Student: The target is a bacterial ArsR family transcriptional regulator, with this sequence: MQLDPVIHAPVRLQIVALLAAADEAEFGFVRDQVGVSDSVLSKHASALEGAGYVEIRKGYIGKRPRTWLKLSLQGRRAYTLHVAALQTIVARSGLTLAPE
The starting design is an 85-residue minibinder: SLEEILKLLFQQYIARLYESGEFPGFPNYEEVFESVQREIIEFLKKIRNDKRIKLTKEEKELANMSDDELTKLLEEVFKEMISSQ

This is the structural model for those sequences.
Amino acid sequence: MQLDPVIHAPVRLQIVALLAAADEAEFGFVRDQVGVSDSVLSKHASALEGAGYVEIRKGYIGKRPRTWLKLSLQGRRAYTLHVAALQTIVARSGLTLAPE
Amino acid sequence: SLEEILKLLFQQYIARLYESGEFPGFPNYEEVFESVQREIIEFLKKIRNDKRIKLTKEEKELANMSDDELTKLLEEVFKEMISSQ
């Protein structure tokens, strides 16, 4: 199992992980949680959208226009595989150090 | 399902621990579980009432669970995850 190179970047991993725990998240919420600027988030969200992993839609909070980010079905599947690959790496490290 | 959502959250926080370089040099499943459990509970409390995040019905159910209920469910999920390796 291989790590996904699009997902396995510090900022992009945080974005995908956050969206995996949600139905949708507003751009500003994601920005604040990940701790990056608008421009940095926009760049990484566009990269994830280009890979088919994130969907971007326009919506509202009240009457104010907002941008919403959602993990696509393809993105959710890719994230699940990516995390499984990470768990395999972690398990091998633990199993070799604590033989049972 | 609720278990599947919690499993994804566990995987997420383990991945973050691995990425941070804070992962232990040998396995101590209790320390990993306690660290990850606390992060998950704090995250769920944080998102409980935020209008900038939309949760599914199941995610809302998790977000509104008591700490005791969450702890028990997380223990079951963690046990399942380590036994399936």
């Amino acid at each position: 199992m291989q790590l996904d190179p699009v997902i396995h970047a510090p900022v992009r991993l945080q974005i995908v992980a956050l969206l995996a725990a949600a139905d949708e998240a507003e751009f500003g919420f994601v920005r604040d949680q990940v701790g990056v600027s608008d421009s940095v988030l926009s760049k990484h969200a566009s990269a994830l959208e280009g890979a088919g992993y994130v969907e971007i839609r326009k919506g509202y909070i009240g009457k104010r226009p907002r941008t919403w980010l959602k993990l696509s079905l393809q993105g959710r599947r890719a994230y699940t595989l990516h995390v499984a690959a990470l768990q395999t790496i972690v398990a091998r490290s633990g199993l070799t150090l604590a033989p049972e | 399902s609720l278990e599947e959502i919690l499993k994804l959250l566990f995987q997420q926080y383990i991945a973050r621990l691995y990425e941070s370089g804070e992962f232990p040099g040998f396995p101590n499943y209790e320390e990993v579980f306690e660290s990850v459990q606390r992060e998950i509970i704090e995250f769920l409390k944080k998102i409980r009432n935020d209008k900038r995040i939309k949760l599914t019905k199941e995610e809302k159910e998790l977000a509104n669970m008591s700490d005791d209920e969450l702890t028990k469910l997380l223990e079951e999920v963690f046990k399942e995850m380590i036994s399936s390796q």
How does it sit?

Tutor: Every structure and outcome here is computed, and none is measured. The binder's first helix lies across target L13, A17, V83, L86 and V90. From its second helix, F43 meets target L18 and A21. In the following loop, R52 and K54 form backbone hydrogen bonds with target D23, E24 and E26, while I53 rests against target A22 and F29. Each candidate is compared with the template, the best design so far.

Student: Is the candidate with F23Y and R52I predicted to bind more strongly?

Tutor: No, it appears to bind more weakly. Binder F23 touches target V90, and R52 lies along target F29 and I61 while forming a salt bridge with D32. Isoleucine cannot supply that charge, and tyrosine adds a hydroxyl near a greasy contact. Either could matter, but the candidate's placement is too uncertain to tell.

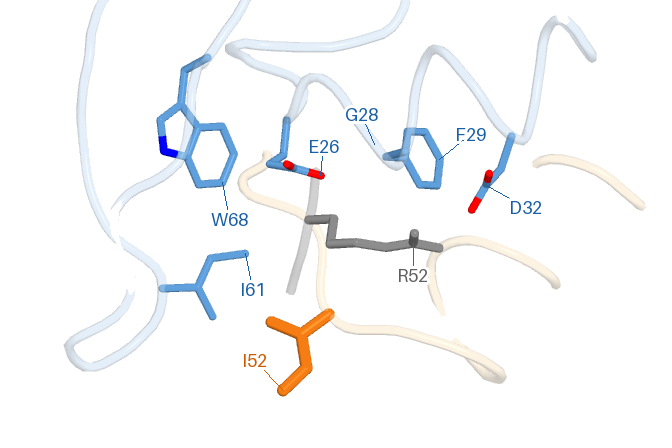
R52I laid onto the earlier pose near target E26, F29, D32 and I61, with the old side chain gray, the new one orange and target residues blue. These views use one predicted model apiece and draw its polar contacts as dashes; the discussion ignores those that don't recur across predictions.

Student: Should I expect G25M with R52W to boost binding?

Tutor: No, expect a decline. Binder G25 has no lasting target contact, though methionine could restrict its loop. Tryptophan offers a broad surface but no positive charge for target D32. With no dependable pose, both explanations are guesses.

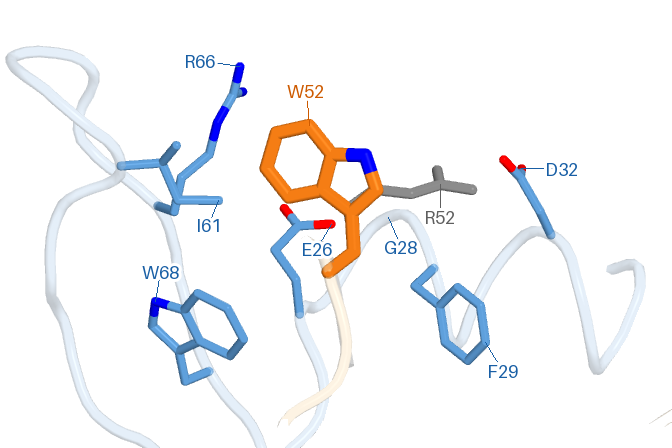
R52W with target E26, F29, D32, I61 and R66.

Student: Good or bad for binding: E19G with R52N?

Tutor: Bad, by prediction. Binder E19 hydrogen-bonds to target H8 and touches L13. Glycine removes that side chain and tends to loosen helices, while asparagine is short and neutral where R52 reaches target D32. The candidate finds no reliable placement.

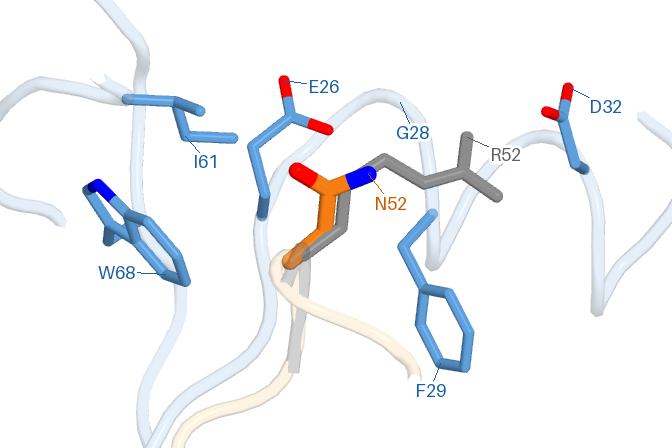
R52N laid onto the earlier pose near target E26, F29, D32 and I61.

Student: Is the Q11N and F43Y candidate predicted to bind more strongly?

Tutor: Yes, much more strongly, and it becomes the template. Binder Q11 leans on target V83 and hydrogen-bonds to Q87, whereas the shorter N11 only grazes them. Y43 keeps target L18 and exchanges A21 for F29 and Q33, a mixed surface that may suit a ring with a polar tip.

The pose also shifts. Binder L8, Q12 and A15 gain target A20, L18 and L13 respectively, while contacts with target L86 and V90 are lost, as is binder L55's with target A22. Neither mutation can take the credit alone.

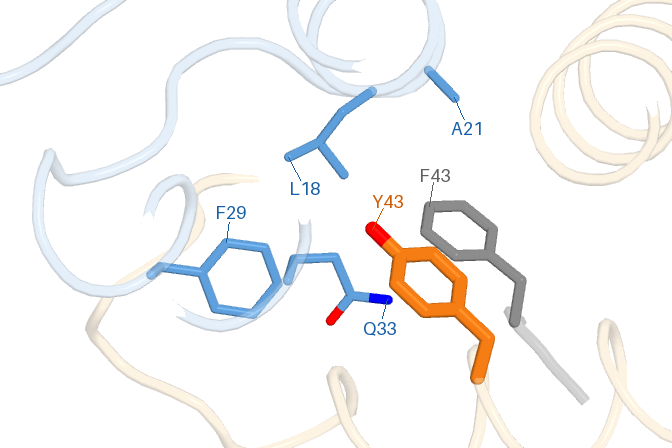
F43Y with target L18, A21, F29 and Q33.

Student: Should I expect R16Q with R52Y to boost binding?

Tutor: No, expect a steep decline. Binder R16 touches target Q14, and R52 still pairs with target D32, despite the like charge of R31 nearby. Both positive charges go, and losing the salt bridge may contribute, but the new pose is unreliable.

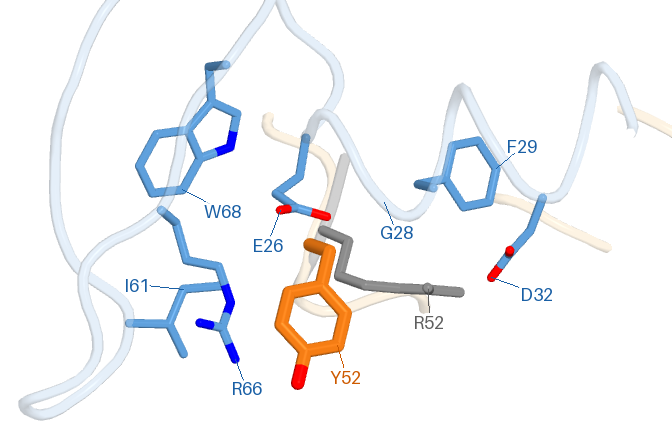
R52Y with target E26, F29, D32, I61 and R66.

Student: Good or bad for binding: F23L with E59R?

Tutor: Very bad, as modelled. Binder F23 has no stable contact in this template, but E59 sits against target A22 and hydrogen-bonds to its backbone. Glutamate can accept a bond from a backbone NH, which arginine's side chain cannot. That is a plausible cause, though no trustworthy pose emerges.

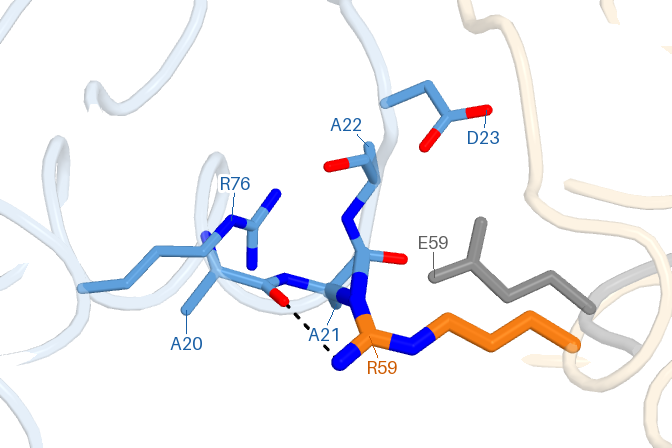
E59R with target A21, A22, D23 and R76.

Student: Is the E19L and I53M candidate predicted to bind more strongly?

Tutor: No, it appears to bind far more weakly. Binder E19 lies against target P10 and L13, and I53 against A22 and F29. Leucine removes a charge, and methionine replaces a compact, branched side chain with a flexible one. The placement becomes uncertain, so the contacts cannot show which matters.

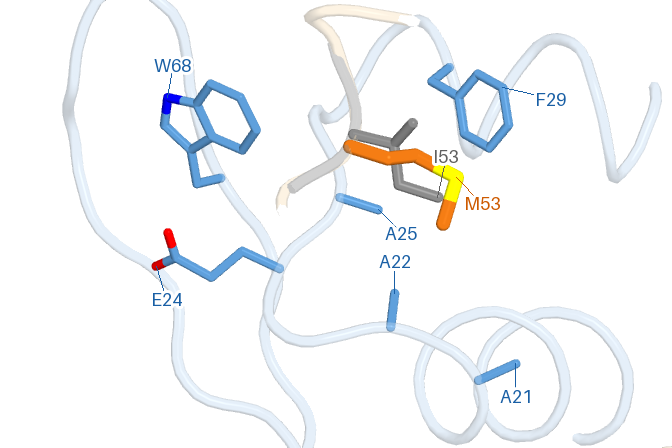
I53M with target A21, A22, F29 and W68.

Student: Should I expect L8G with F26L to boost binding?

Tutor: No, expect a decline. Binder L8 loses target A20, and the smaller residue at 26 loses target L97. Binder L9, Q12 and A15 also give up contacts, while N11 and Q12 find others toward target Y79, V83 and Q87. Glycine may unsettle the first helix, but its effect is not isolated.

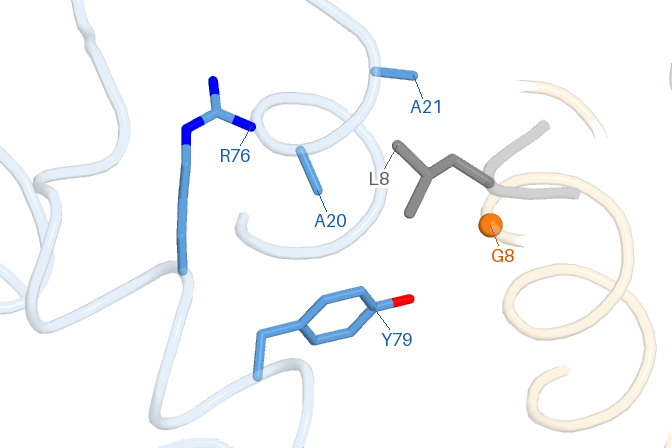
L8G with target A20, A21, R76 and Y79.

Student: Good or bad for binding: A15I with F26L?

Tutor: Good, by prediction, and this is the new template. Binder A15 touches only target L13, whereas I15 reaches Y79 too, in a shifted pose. L26 gives up target L97 and just brushes S93, G94 and L95. Isoleucine plausibly fills hydrophobic space that alanine leaves open. F26L has now appeared in both a loss and a gain, so its own effect is unclear.

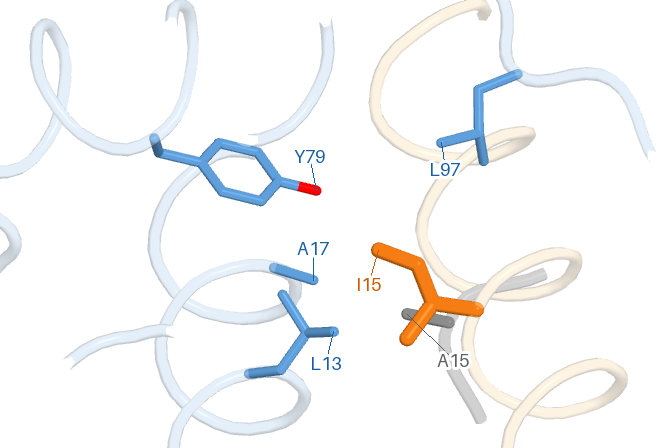
A15I with target L13, A17, Y79 and L97.

Student: Is the L8H and T56K candidate predicted to bind more strongly?

Tutor: No, it appears much weaker. Binder position 8 trades target A20 for Y79, and I15 loses Y79. K56 keeps threonine's contact with target D23 but brings a positive charge near R76. Repulsion and disturbed packing may outweigh the new contacts from binder Y29 and V32 to target P99 and L97.

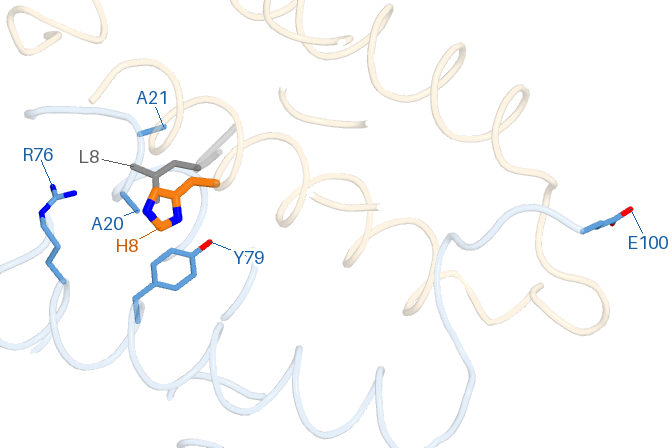
L8H with target A20, A21, R76 and Y79.

Student: Should I expect P24A with R52Y to boost binding?

Tutor: No, expect a large decline. Binder position 24 has no persistent contact either way. Y52 keeps the backbone bond to target E26 and the contacts with F29 and I61, but the D32 salt bridge disappears, and binder I15 loses target Y79. This suggests that covering the surface cannot replace arginine's charge, although losing a proline could also matter.

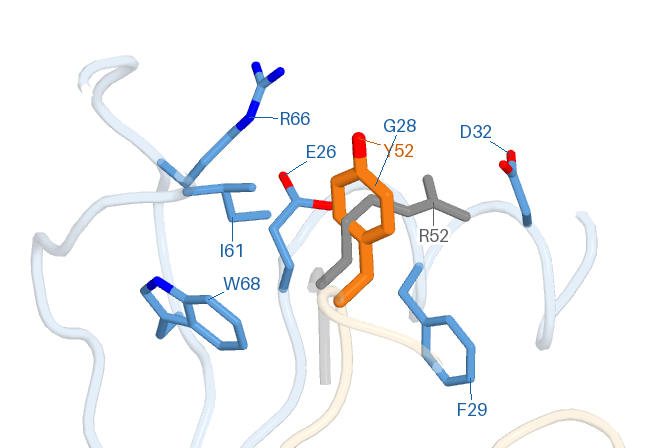
R52Y with target E26, F29, D32 and I61.

Student: Good or bad for binding: G25K with Y29P?

Tutor: Neither, in the prediction, so the template stays. Binder position 25 makes no regular contact before or after. Y29 touches target T96, while P29 only skims L97 and A98. This edge of the interface seems tolerant.

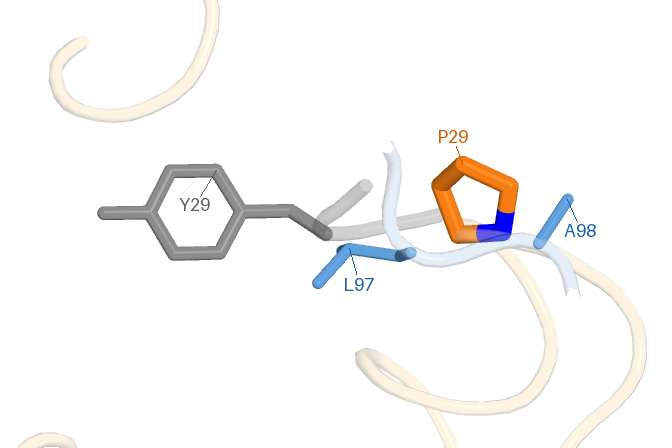
Y29P near target L97 and A98, with the old binder laid onto the new pose.

Student: Is the L8D and F23L candidate predicted to bind more strongly?

Tutor: No, it appears to bind far more weakly. Binder D8 keeps target A20 and adds a salt bridge with R76, and L23 gains target L97 where phenylalanine had no firm contact. Binder I15 does lose target Y79, but the contacts hardly explain so large a drop.

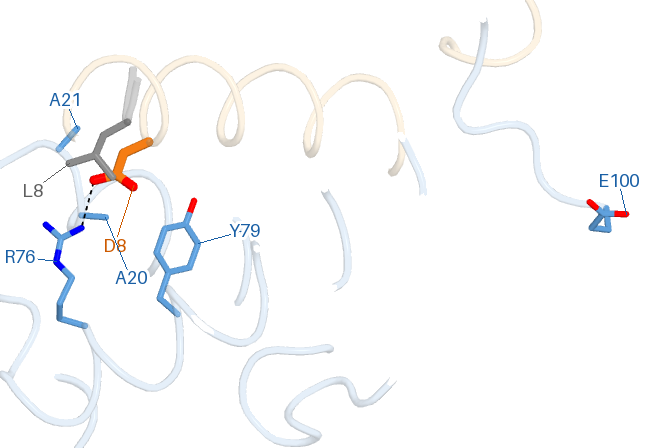
L8D with target A20, A21, R76 and Y79.

Student: Should I expect F10S with E59K to boost binding?

Tutor: No, expect a sharp decline, with no credible pose. Binder F10 has no consistent target contact here, though its ring could support the binder's own fold. Lysine reverses the charge at 59 and cannot accept a hydrogen bond from the backbone of target A22. Either change could be responsible.

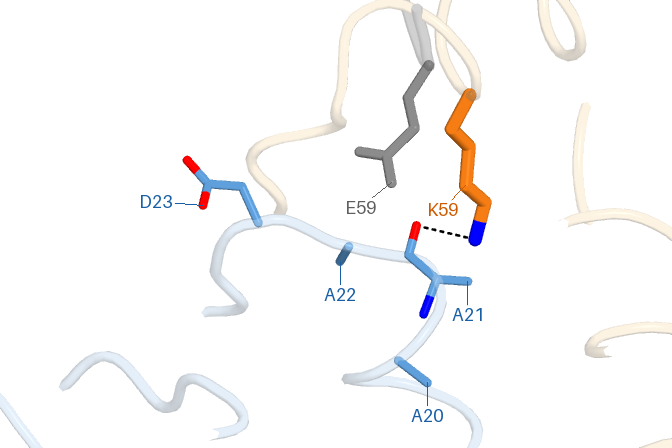
E59K with target A20, A21, A22 and D23.

Student: Good or bad for binding: F23L with Q37A?

Tutor: Neither good nor bad, as computed, and neither mutation is kept. Binder L23 picks up target L95, and position 37 has no stable contact as glutamine or alanine. F23L can apparently be tolerated, so it is unlikely to explain the earlier large drops by itself.

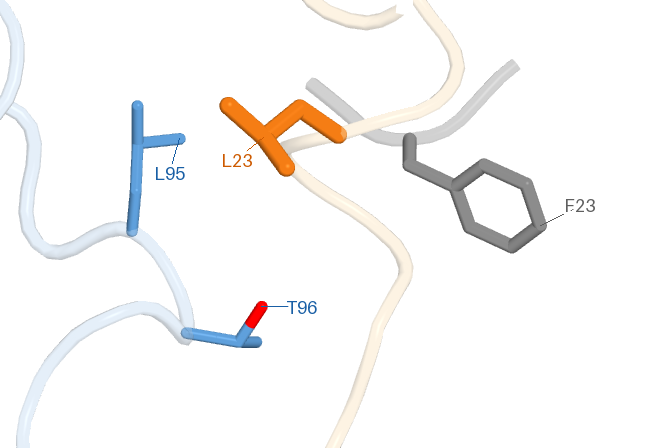
F23L with target L95 and T96.

Student: Is the L9N and F10M candidate predicted to bind more strongly?

Tutor: No, it appears far weaker. Binder L9 rests on target A21, a contact the polar N9 does not keep, and position 10 remains without one. The pose shifts: binder L8 takes target Y79 as I15 loses it, and the hydrogen bonds from binder K46 to target Q33 and binder E59 to target A22 break. These two hydrophobic residues may help seat the helix.

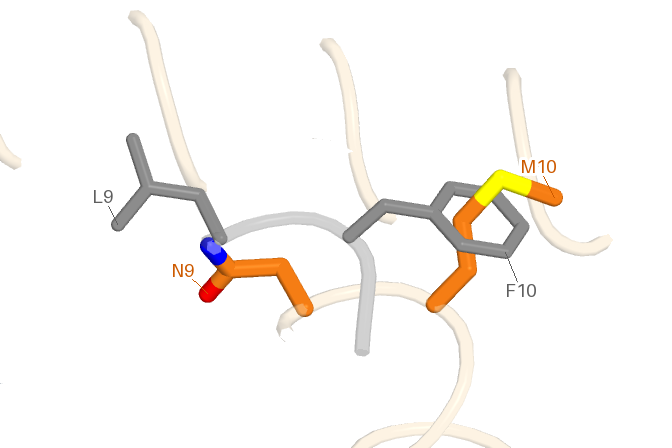
L9N and F10M, with the old binder laid onto the new pose and no target residue close enough to draw.

Student: Should I expect E4R with L8D to boost binding?

Tutor: Yes, a boost is likely, and this becomes the template. Binder D8 keeps target A20, adds A21 and forms a salt bridge with R76. E4 had no steady contact, and R4 sits near target R76, an unfavorable pairing on its face. Binder F10 gains target L97, E19 gains Q14, and R16 bonds to the backbone of Q33.

The same salt bridge accompanied a large loss with F23L, so it cannot be the whole explanation. Perhaps R4, one helical turn from D8, helps position it, but E4R is not tested alone.

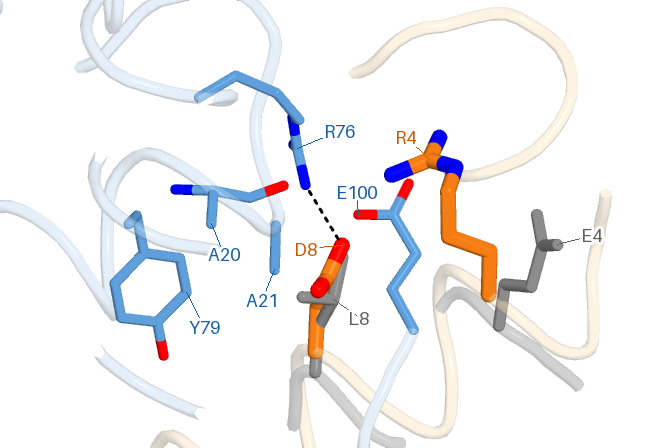
L8D and E4R with target A20, A21, R76 and Y79.

Student: Good or bad for binding: R16F with E59S?

Tutor: Very bad, by prediction. Binder F16 loses arginine's hydrogen bond to the backbone of target Q33. The short S59 bonds to the backbone of target A21 instead of A22 and D23. The pose shifts, and binder D8 loses target A20 and R76. New contacts with target L18, L86 and Q87 apparently do not replace those polar anchors.

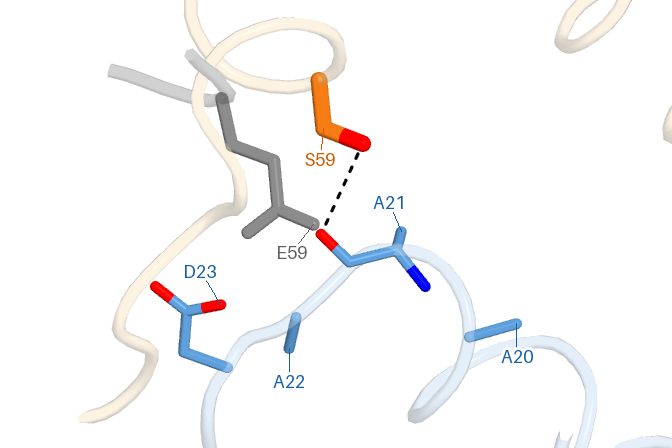
E59S with target A20, A21, A22 and D23.

Student: Which design comes out best overall?

Tutor: The one carrying E4R, L8D, Q11N, A15I, F26L and F43Y. It is predicted to bind far better than the start, with a confidently modelled interface: SLERILKDLFNQYIIRLYESGEFPGLPNYEEVFESVQREIIEYLKKIRNDKRIKLTKEEKELANMSDDELTKLLEEVFKEMISSQ

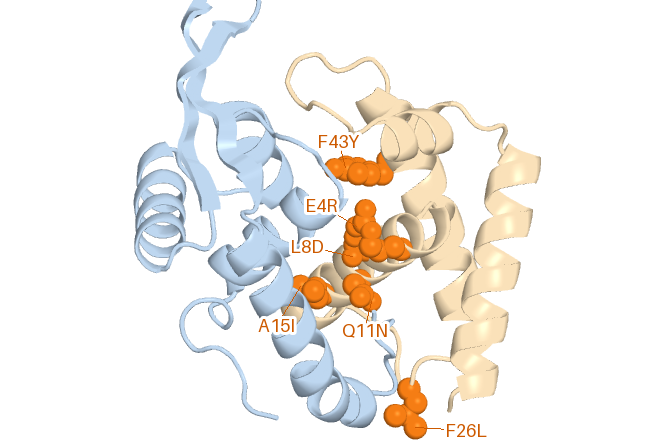
The final complex, with the target pale blue, the binder pale orange and side chains that differ from the start as orange spheres.

Student: What does this target want from a binder?

Tutor: The predictions favor a first helix with hydrophobic side chains: L9 on target A21, I15 against target L13 and Y79, and F10, I14 and Y18 along the target's stretch from V90 to L97. The small amide of binder N11 bonds to the backbone of target A98. Binder Y43, I47 and I53 gather around target F29, and the loop at 52 to 54 pairs its backbone with target D23, E24 and E26.

They also favor specific polar partners: arginine at binder 52 for target D32, glutamate at 59 for the backbone of target A22 and D23, and R16 and K46 for target Q33. Aspartate at 8, facing target R76, is favored only alongside R4.

They argue against replacing R52 or E59, putting glycine or histidine at binder 8, or disturbing I15's contact with target Y79. Binder positions 25, 29 and 37 look more forgiving. Because the mutations all come in pairs, each single-position preference remains an inference.